A minibinder against a helix-turn-helix domain-containing protein

The target was a helix-turn-helix domain-containing protein from Pseudomonadota.

Target sequence: MQLSTSSDRRHVMDEKLFKELEANLKEAVKVAKGASKPKSIYVVLTPAQIKAIRASVNMSQASFARAFQLSTDTIKGWEQGKRKPDAAATNYLRLIRANPELVLKTLAA

Starting binder sequence: SLSKEVAIKMIEGLLQVMREELEFLKKQEKSENEKTRKEAKKLIPEAKKEIKDYEKFLEYVKNQ

Predicted complex (target, then binder):
Amino acid sequence: MQLSTSSDRRHVMDEKLFKELEANLKEAVKVAKGASKPKSIYVVLTPAQIKAIRASVNMSQASFARAFQLSTDTIKGWEQGKRKPDAAATNYLRLIRANPELVLKTLAA
Amino acid sequence: SLSKEVAIKMIEGLLQVMREELEFLKKQEKSENEKTRKEAKKLIPEAKKEIKDYEKFLEYVKNQ
Repeated sequence: MQLSTSSDRRHVMDEKLFKELEANLKEAVKVAKGASKPKSIYVVLTPAQIKAIRASVNMSQASFARAFQLSTDTIKGWEQGKRKPDAAATNYLRLIRANPELVLKTLAA
Repeated sequence: SLSKEVAIKMIEGLLQVMREELEFLKKQEKSENEKTRKEAKKLIPEAKKEIKDYEKFLEYVKNQ
């Protein structure tokens, strides 16, 4: 992690942490496998699964987008099956499903 | 530190969800719908590999 003692407070744990975790995941995958792969391996969430995540926090598409710093068009596209989330977005959605309060706290820092 | 503990909690959350997704796929593998069974059989090895990769990443982070 790139956090230092002077900036190790929780306000440095915003969405940048999620991107840093994704970068570390990519490096760990390379190290663990011993070979480089050109694409990330991940299981894509279905439109129904994405809608269920939003329902679990009882938010409209617009409210969900605002709270989690996404565009409303992005959420609509995912839930309609017009676009698929990439690896980073999939893991972001998984984090929201697992612990939405932690994600919101991290974003507010 | 606090940031390490938060990172561990986040990775553990990802693994929890990935394991639930894998269990859902295992149920779909027994579906009466052939398309559903075929999709589940394709995705199960990928889900297992993703879980293994994140388990290794969790251990890496814990040892930092």

All structures and binding effects were predicted by computation, not measured.

The first variant changed the binder's methionine 18 to glutamine and glutamate 46 to leucine. The methionine, in the first helix, had rested against target Arg94; the glutamate, in the second, had grazed target Ile41 and Tyr42. The pair was predicted to impair binding. No reliable bound arrangement emerged, perhaps because polar glutamine covered the arginine's hydrocarbon stem less well. The starting sequence remained the working design.

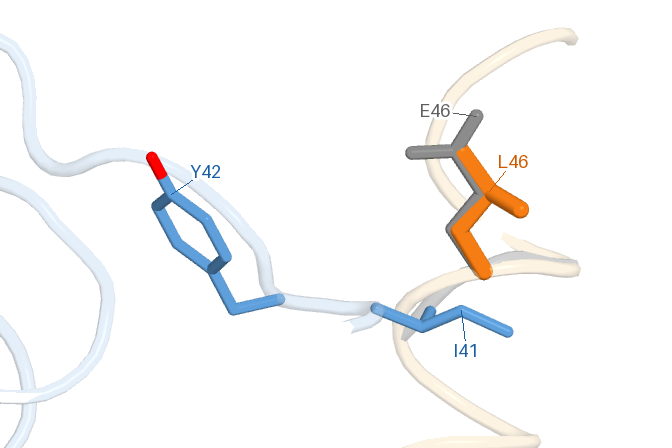
Glutamate 46 to leucine, overlaid on the earlier pose near target Ile41 and Tyr42, with the old side chain gray, the new one orange and target residues blue. Dashes in these pictures mark polar contacts in a single prediction; the text follows the consensus of the predictions, so the two can differ.

Next came glutamate 20 to aspartate, glutamate 21 to methionine and phenylalanine 57 to serine. The glutamates had formed salt bridges with target Arg97 and Arg94, respectively, and the ring had brushed target Leu25 and Ala28. These replacements were predicted to impair binding. The binder's placement became uncertain; shortening one acid and removing the other may have weakened both bridges.

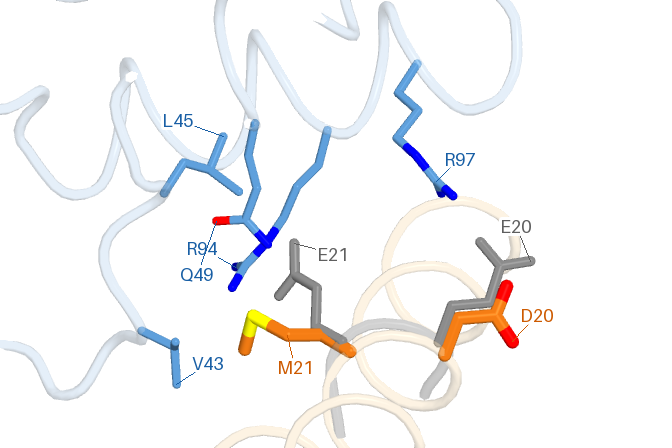
Glutamate 21 to methionine and glutamate 20 to aspartate, overlaid near target Arg94 and Arg97.

Leucine 14, glutamate 20 and lysine 49 were each changed to alanine. The leucine had lain against target Asn91, Arg94 and Leu95, the glutamate had paired with target Arg97, and the lysine had met target Ile41. The variant was predicted to impair binding severely. It had no dependable pose, probably because alanine was too short to supply these contacts.

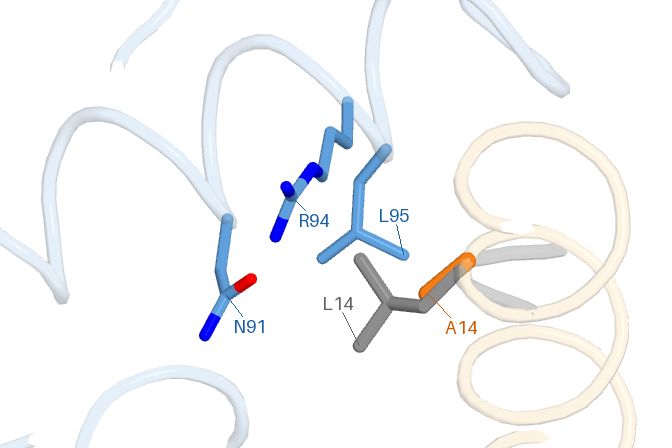
Leucine 14 to alanine, overlaid near target Asn91, Arg94 and Leu95.

Lysine 9 to glutamate reversed a first-helix charge that had only just reached target Leu102. This was predicted to improve binding and entered the working design. The glutamate settled against that leucine. Closer packing may have helped, as may a negative charge facing the target region that carried Arg94 and Arg97.

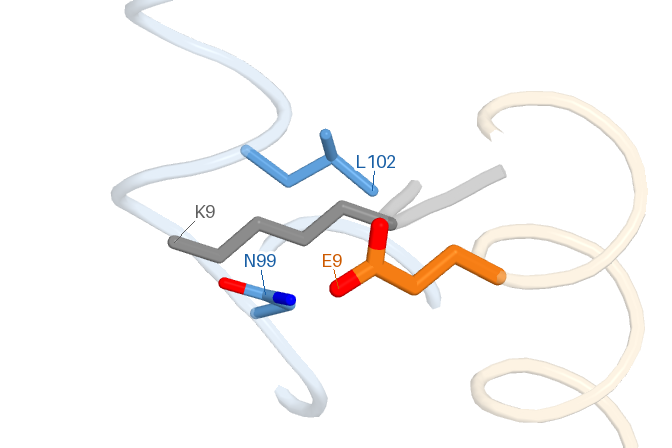
Lysine 9 to glutamate, beside target Asn99 and Leu102.

Another variant combined glycine 13 to valine, methionine 18 to glutamate and alanine 47 to tyrosine. The glycine had skimmed target Ala98, the methionine had leaned on target Arg94, and the alanine had lacked a steady partner. Together they were predicted to impair binding greatly. New contacts could not be assigned, but branched valine may have crowded a spot where glycine let the helices approach.

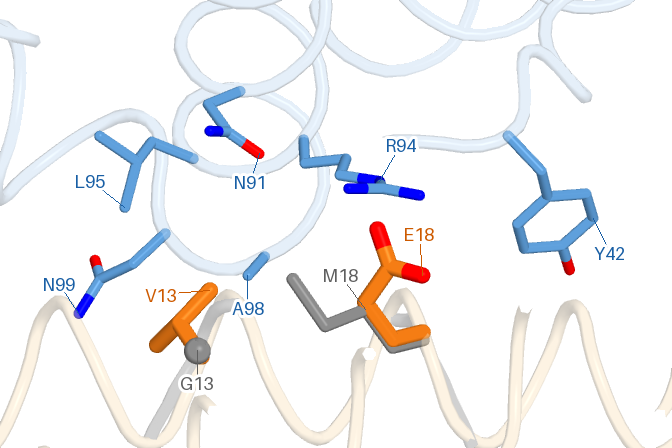
Glycine 13 to valine and methionine 18 to glutamate, overlaid near target Arg94 and Ala98.

Valine 6 to isoleucine was tried with leucine 22 to asparagine and tyrosine 60 to tryptophan. The valine had lightly touched target Leu102 and Thr106, the leucine had made no lasting target contact, and the tyrosine had packed against target Ala32 and hydrogen-bonded to its backbone. The set was predicted to impair binding sharply. The complex was poorly defined, possibly reflecting the lost hydroxyl or asparagine's poor fit to a helix.

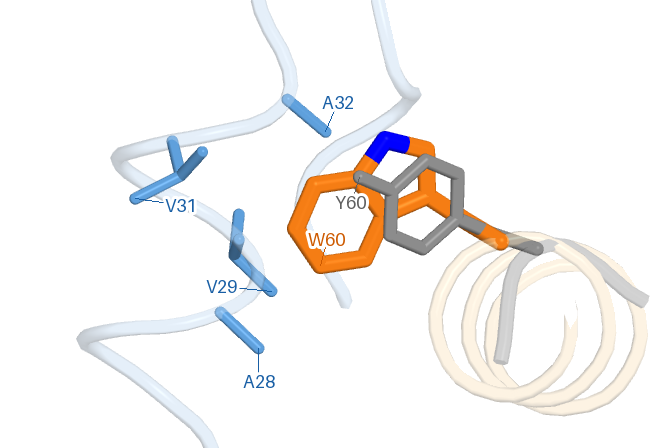
Tyrosine 60 to tryptophan, beside target Ala28 and Ala32.

Alanine 47 to serine and glutamine 64 to phenylalanine altered one residue without a regular target partner and one, at the chain's end, that had grazed target Val31. They were predicted to impair binding. No trustworthy pose resulted, and the sparse earlier contacts did not explain why.

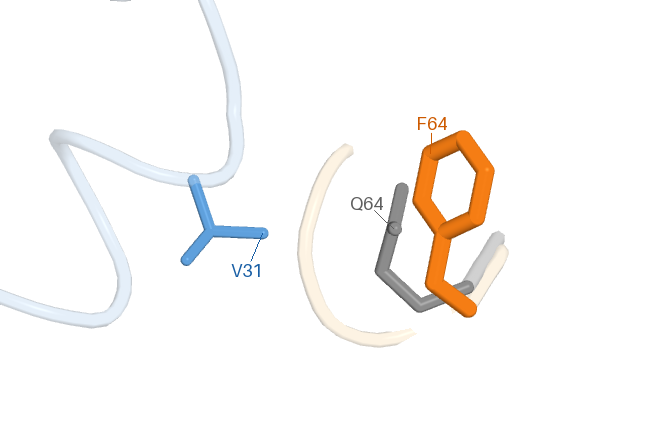
Glutamine 64 to phenylalanine, overlaid near target Val31.

Methionine 18 to glutamate was then joined by glutamate 21 to leucine and leucine 43 to phenylalanine. The first two positions had engaged target Arg94, through packing and a salt bridge; the third had had no consistent contact. This combination was predicted to impair binding heavily. Its placement was unresolved, suggesting that an acid at position 18 could not substitute for the original arrangement around the arginine.

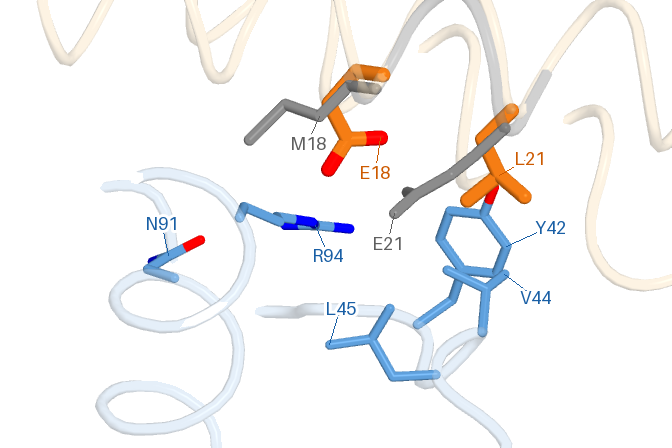
Glutamate 21 to leucine and methionine 18 to glutamate, overlaid near target Tyr42 and Arg94.

The next replacements were glutamate 20 to aspartate, tyrosine 54 to asparagine and phenylalanine 57 to isoleucine. On the target, the glutamate had paired with Arg97, the tyrosine had met Pro38 and hydrogen-bonded to Asn91, and the phenylalanine had rested on Val29. The variant was predicted to impair binding severely and lacked a reliable pose. Removing two aromatic rings plausibly thinned the second helix's packing surface, though the shorter acid could also have mattered.

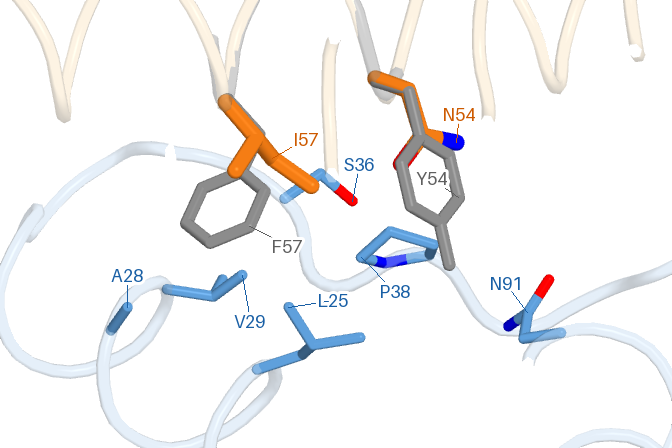
Phenylalanine 57 to isoleucine and tyrosine 54 to asparagine, overlaid near target Val29, Pro38 and Asn91.

Leucine 2 to alanine accompanied glutamate 21 to glutamine and tyrosine 60 to phenylalanine. The leucine had brushed target Asn24 and Thr106, the glutamate had bridged to target Arg94, and the tyrosine had hydrogen-bonded to the backbone of target Ala32. These changes were predicted to impair binding greatly, leaving the pose in doubt. Two of them kept nearly the same shape while removing a charge or a hydroxyl, so lost polar interactions were a likely cause.

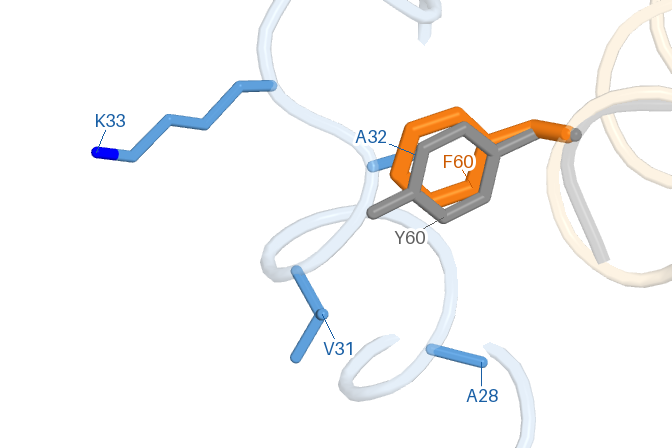
Tyrosine 60 to phenylalanine, overlaid near target Ala28 and Ala32.

A further variant carried methionine 10 to leucine, glutamate 46 to histidine and tyrosine 54 to tryptophan. The methionine had contacted target Leu95 and Thr106, the glutamate nothing steadily, and the tyrosine target Pro38 and Asn91. It was predicted to improve binding greatly and became the working design.

The binder shifted, setting its Leu10 against target Leu95 and Leu102, its His46 against target Ile41, and its Trp54 against target Glu22, Leu25 and Lys26. Binder Leu2, Val6 and Glu21 gained packing with target Leu21, Leu102 and Arg94, respectively, while binder Leu14 left target Leu95 and binder Tyr60 left target Ala32. Better nonpolar packing probably outweighed the lost hydrogen bonds, but no single replacement could be credited.

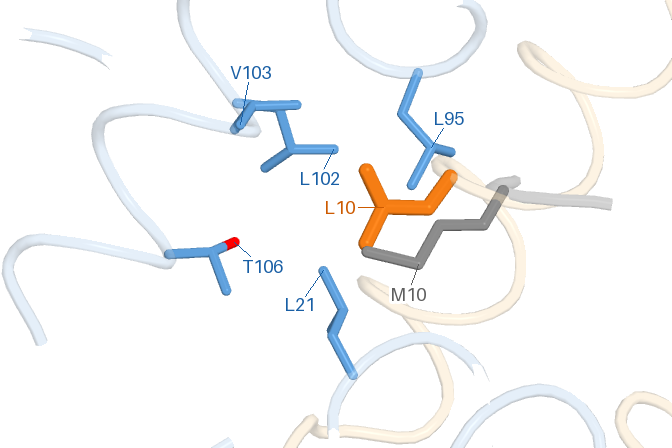
Methionine 10 to leucine, beside target Leu95, Leu102 and Thr106.

Glutamate 21 to lysine was tested alone. The glutamate had both lain along target Arg94 and paired with its charge. The reversal was predicted to impair binding sharply. No convincing complex remained, most likely because a salt bridge had given way to repulsion between positive groups.

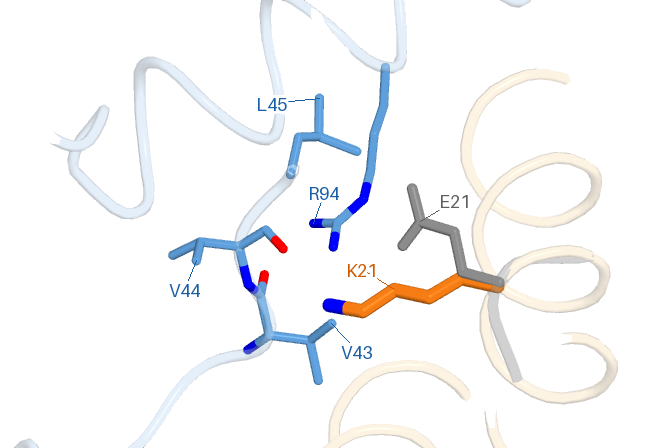
Glutamate 21 to lysine, overlaid near target Leu45 and Arg94.

Alanine 7 to lysine was paired with phenylalanine 24 to isoleucine, both in the first helix. The alanine had skimmed target Leu25, and the phenylalanine had had no stable target contact. The pair was predicted to improve binding, and both joined the working design. The lysine only grazed target Asn24, the isoleucine found no steady partner, and binder Leu2 lost its packing with target Leu21. These contacts left the gain unexplained.

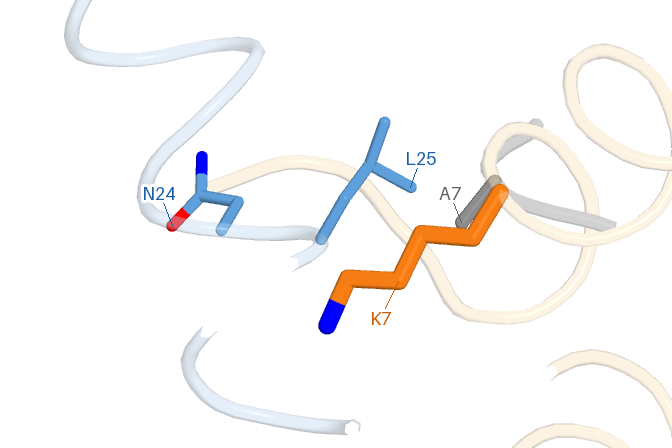
Alanine 7 to lysine, beside target Asn24 and Leu25.

Lysine 7 to arginine then exchanged the residue grazing target Asn24 for another positive one. Binding was predicted to stay about the same, and lysine was kept. The pose shifted, the arginine brushed target Leu25, and binder Phe57 ceased to pack against that leucine. This marginal position apparently accepted either long, basic side chain.

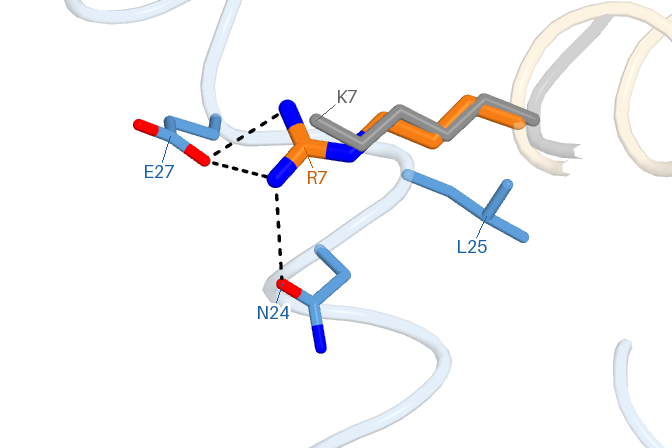
Lysine 7 to arginine, beside target Asn24, Leu25 and Glu27.

Leucine 2 to glutamine came with leucine 43 to glutamine. The former, in the binder's opening loop, had rested on target Thr106; the latter had lightly touched target Ile41 and Val43. The variant was predicted to impair binding. Binder Gln2 still met target Thr106, binder Gln43 skimmed target Tyr42, Val43 and Val44, and binder Glu50 gained packing with target Tyr42. The contacts offered no clear cause, though reduced hydrophobicity was a possibility.

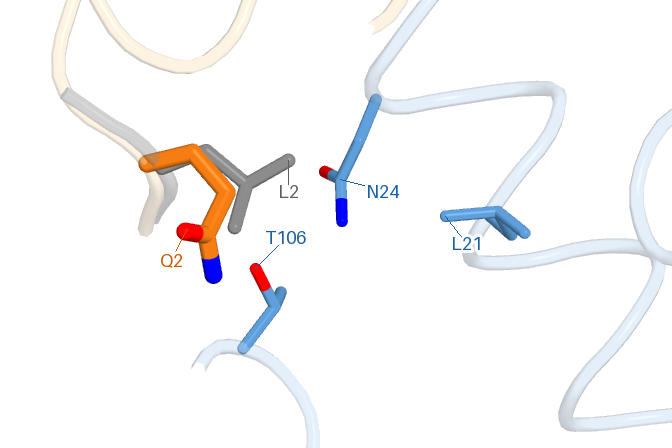
Leucine 2 to glutamine, beside target Leu21, Asn24 and Thr106.

Lysine 7 to tyrosine, methionine 18 to tryptophan and leucine 25 to tyrosine were made together in the binder. The methionine had lain against target Arg94, while the lysine and leucine had just reached target Asn24 and Val43, respectively. The trio was predicted to impair binding heavily. The binder could not be placed with confidence, perhaps because the bulky rings obstructed its first helix.

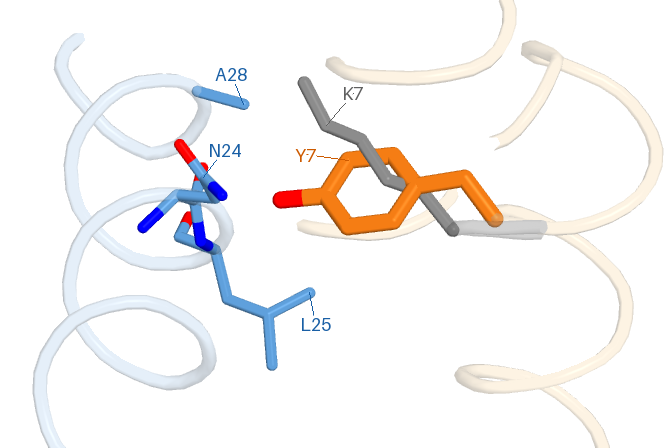
Lysine 7 to tyrosine, overlaid near target Asn24, Leu25 and Ala28.

Glycine 13 to isoleucine was combined with tryptophan 54 to isoleucine. The glycine had grazed target Ala98, and the tryptophan had pressed against target Leu25. This variant was predicted to impair binding severely and gave no dependable pose. Crowding at position 13, loss of the broad ring at position 54, or both could have been responsible.

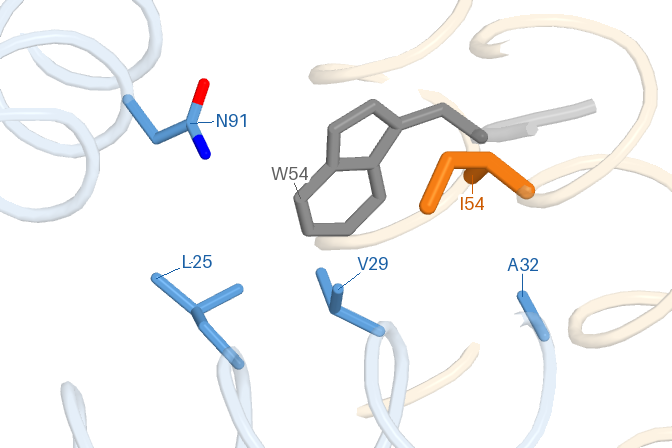
Tryptophan 54 to isoleucine, beside target Leu25, Val29 and Asn91.

The best design overall carried alanine 7 to lysine, lysine 9 to glutamate, methionine 10 to leucine, phenylalanine 24 to isoleucine, glutamate 46 to histidine and tyrosine 54 to tryptophan. Together these were predicted to improve binding greatly over the start, with a confidently modelled interface.

Final binder sequence: SLSKEVKIELIEGLLQVMREELEILKKQEKSENEKTRKEAKKLIPHAKKEIKDWEKFLEYVKNQ

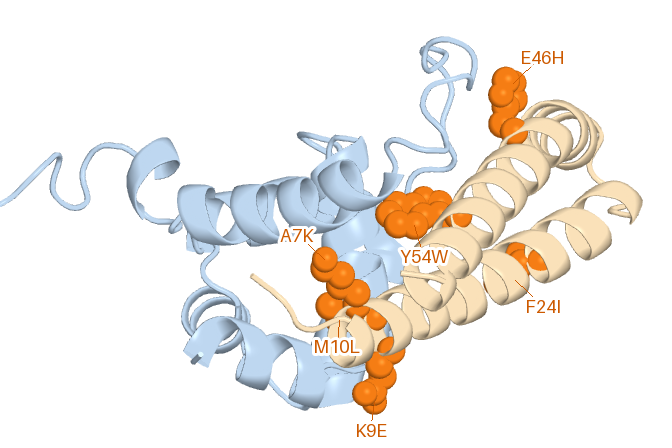
The whole final complex, with the target pale blue, the binder pale orange and side chains that differ from the start as orange spheres.

The predictions favored a binder that met the target's Arg94 and Arg97 with acids and surrounded their stems with nonpolar side chains. Binder Glu21 and Glu50 paired with target Arg94, and binder Glu20 with target Arg97, while binder Leu14, Val17 and Met18 supplied the packing. The clearest evidence for acids came from single replacements at position 21 and at position 9, where the final glutamate hydrogen-bonded to target Asn99.

They also favored aliphatic residues early in the binder, with Leu2, Val6, Leu10 and Ile11 collectively covering target Leu25, Leu95, Leu102 and Thr106. The second helix contributed rings: binder Trp54, Phe57 and Tyr60 lay across target Leu25, Ala28 and Val29, and binder His46 met target Ile41. The plainest thing to avoid was a positive charge at position 21. Branched residues in place of binder Gly13, substitutes for its Met18 or Tyr60, and smaller side chains at its positions 14, 20, 54 and 57 also appeared disfavored, although each was tested only alongside other replacements.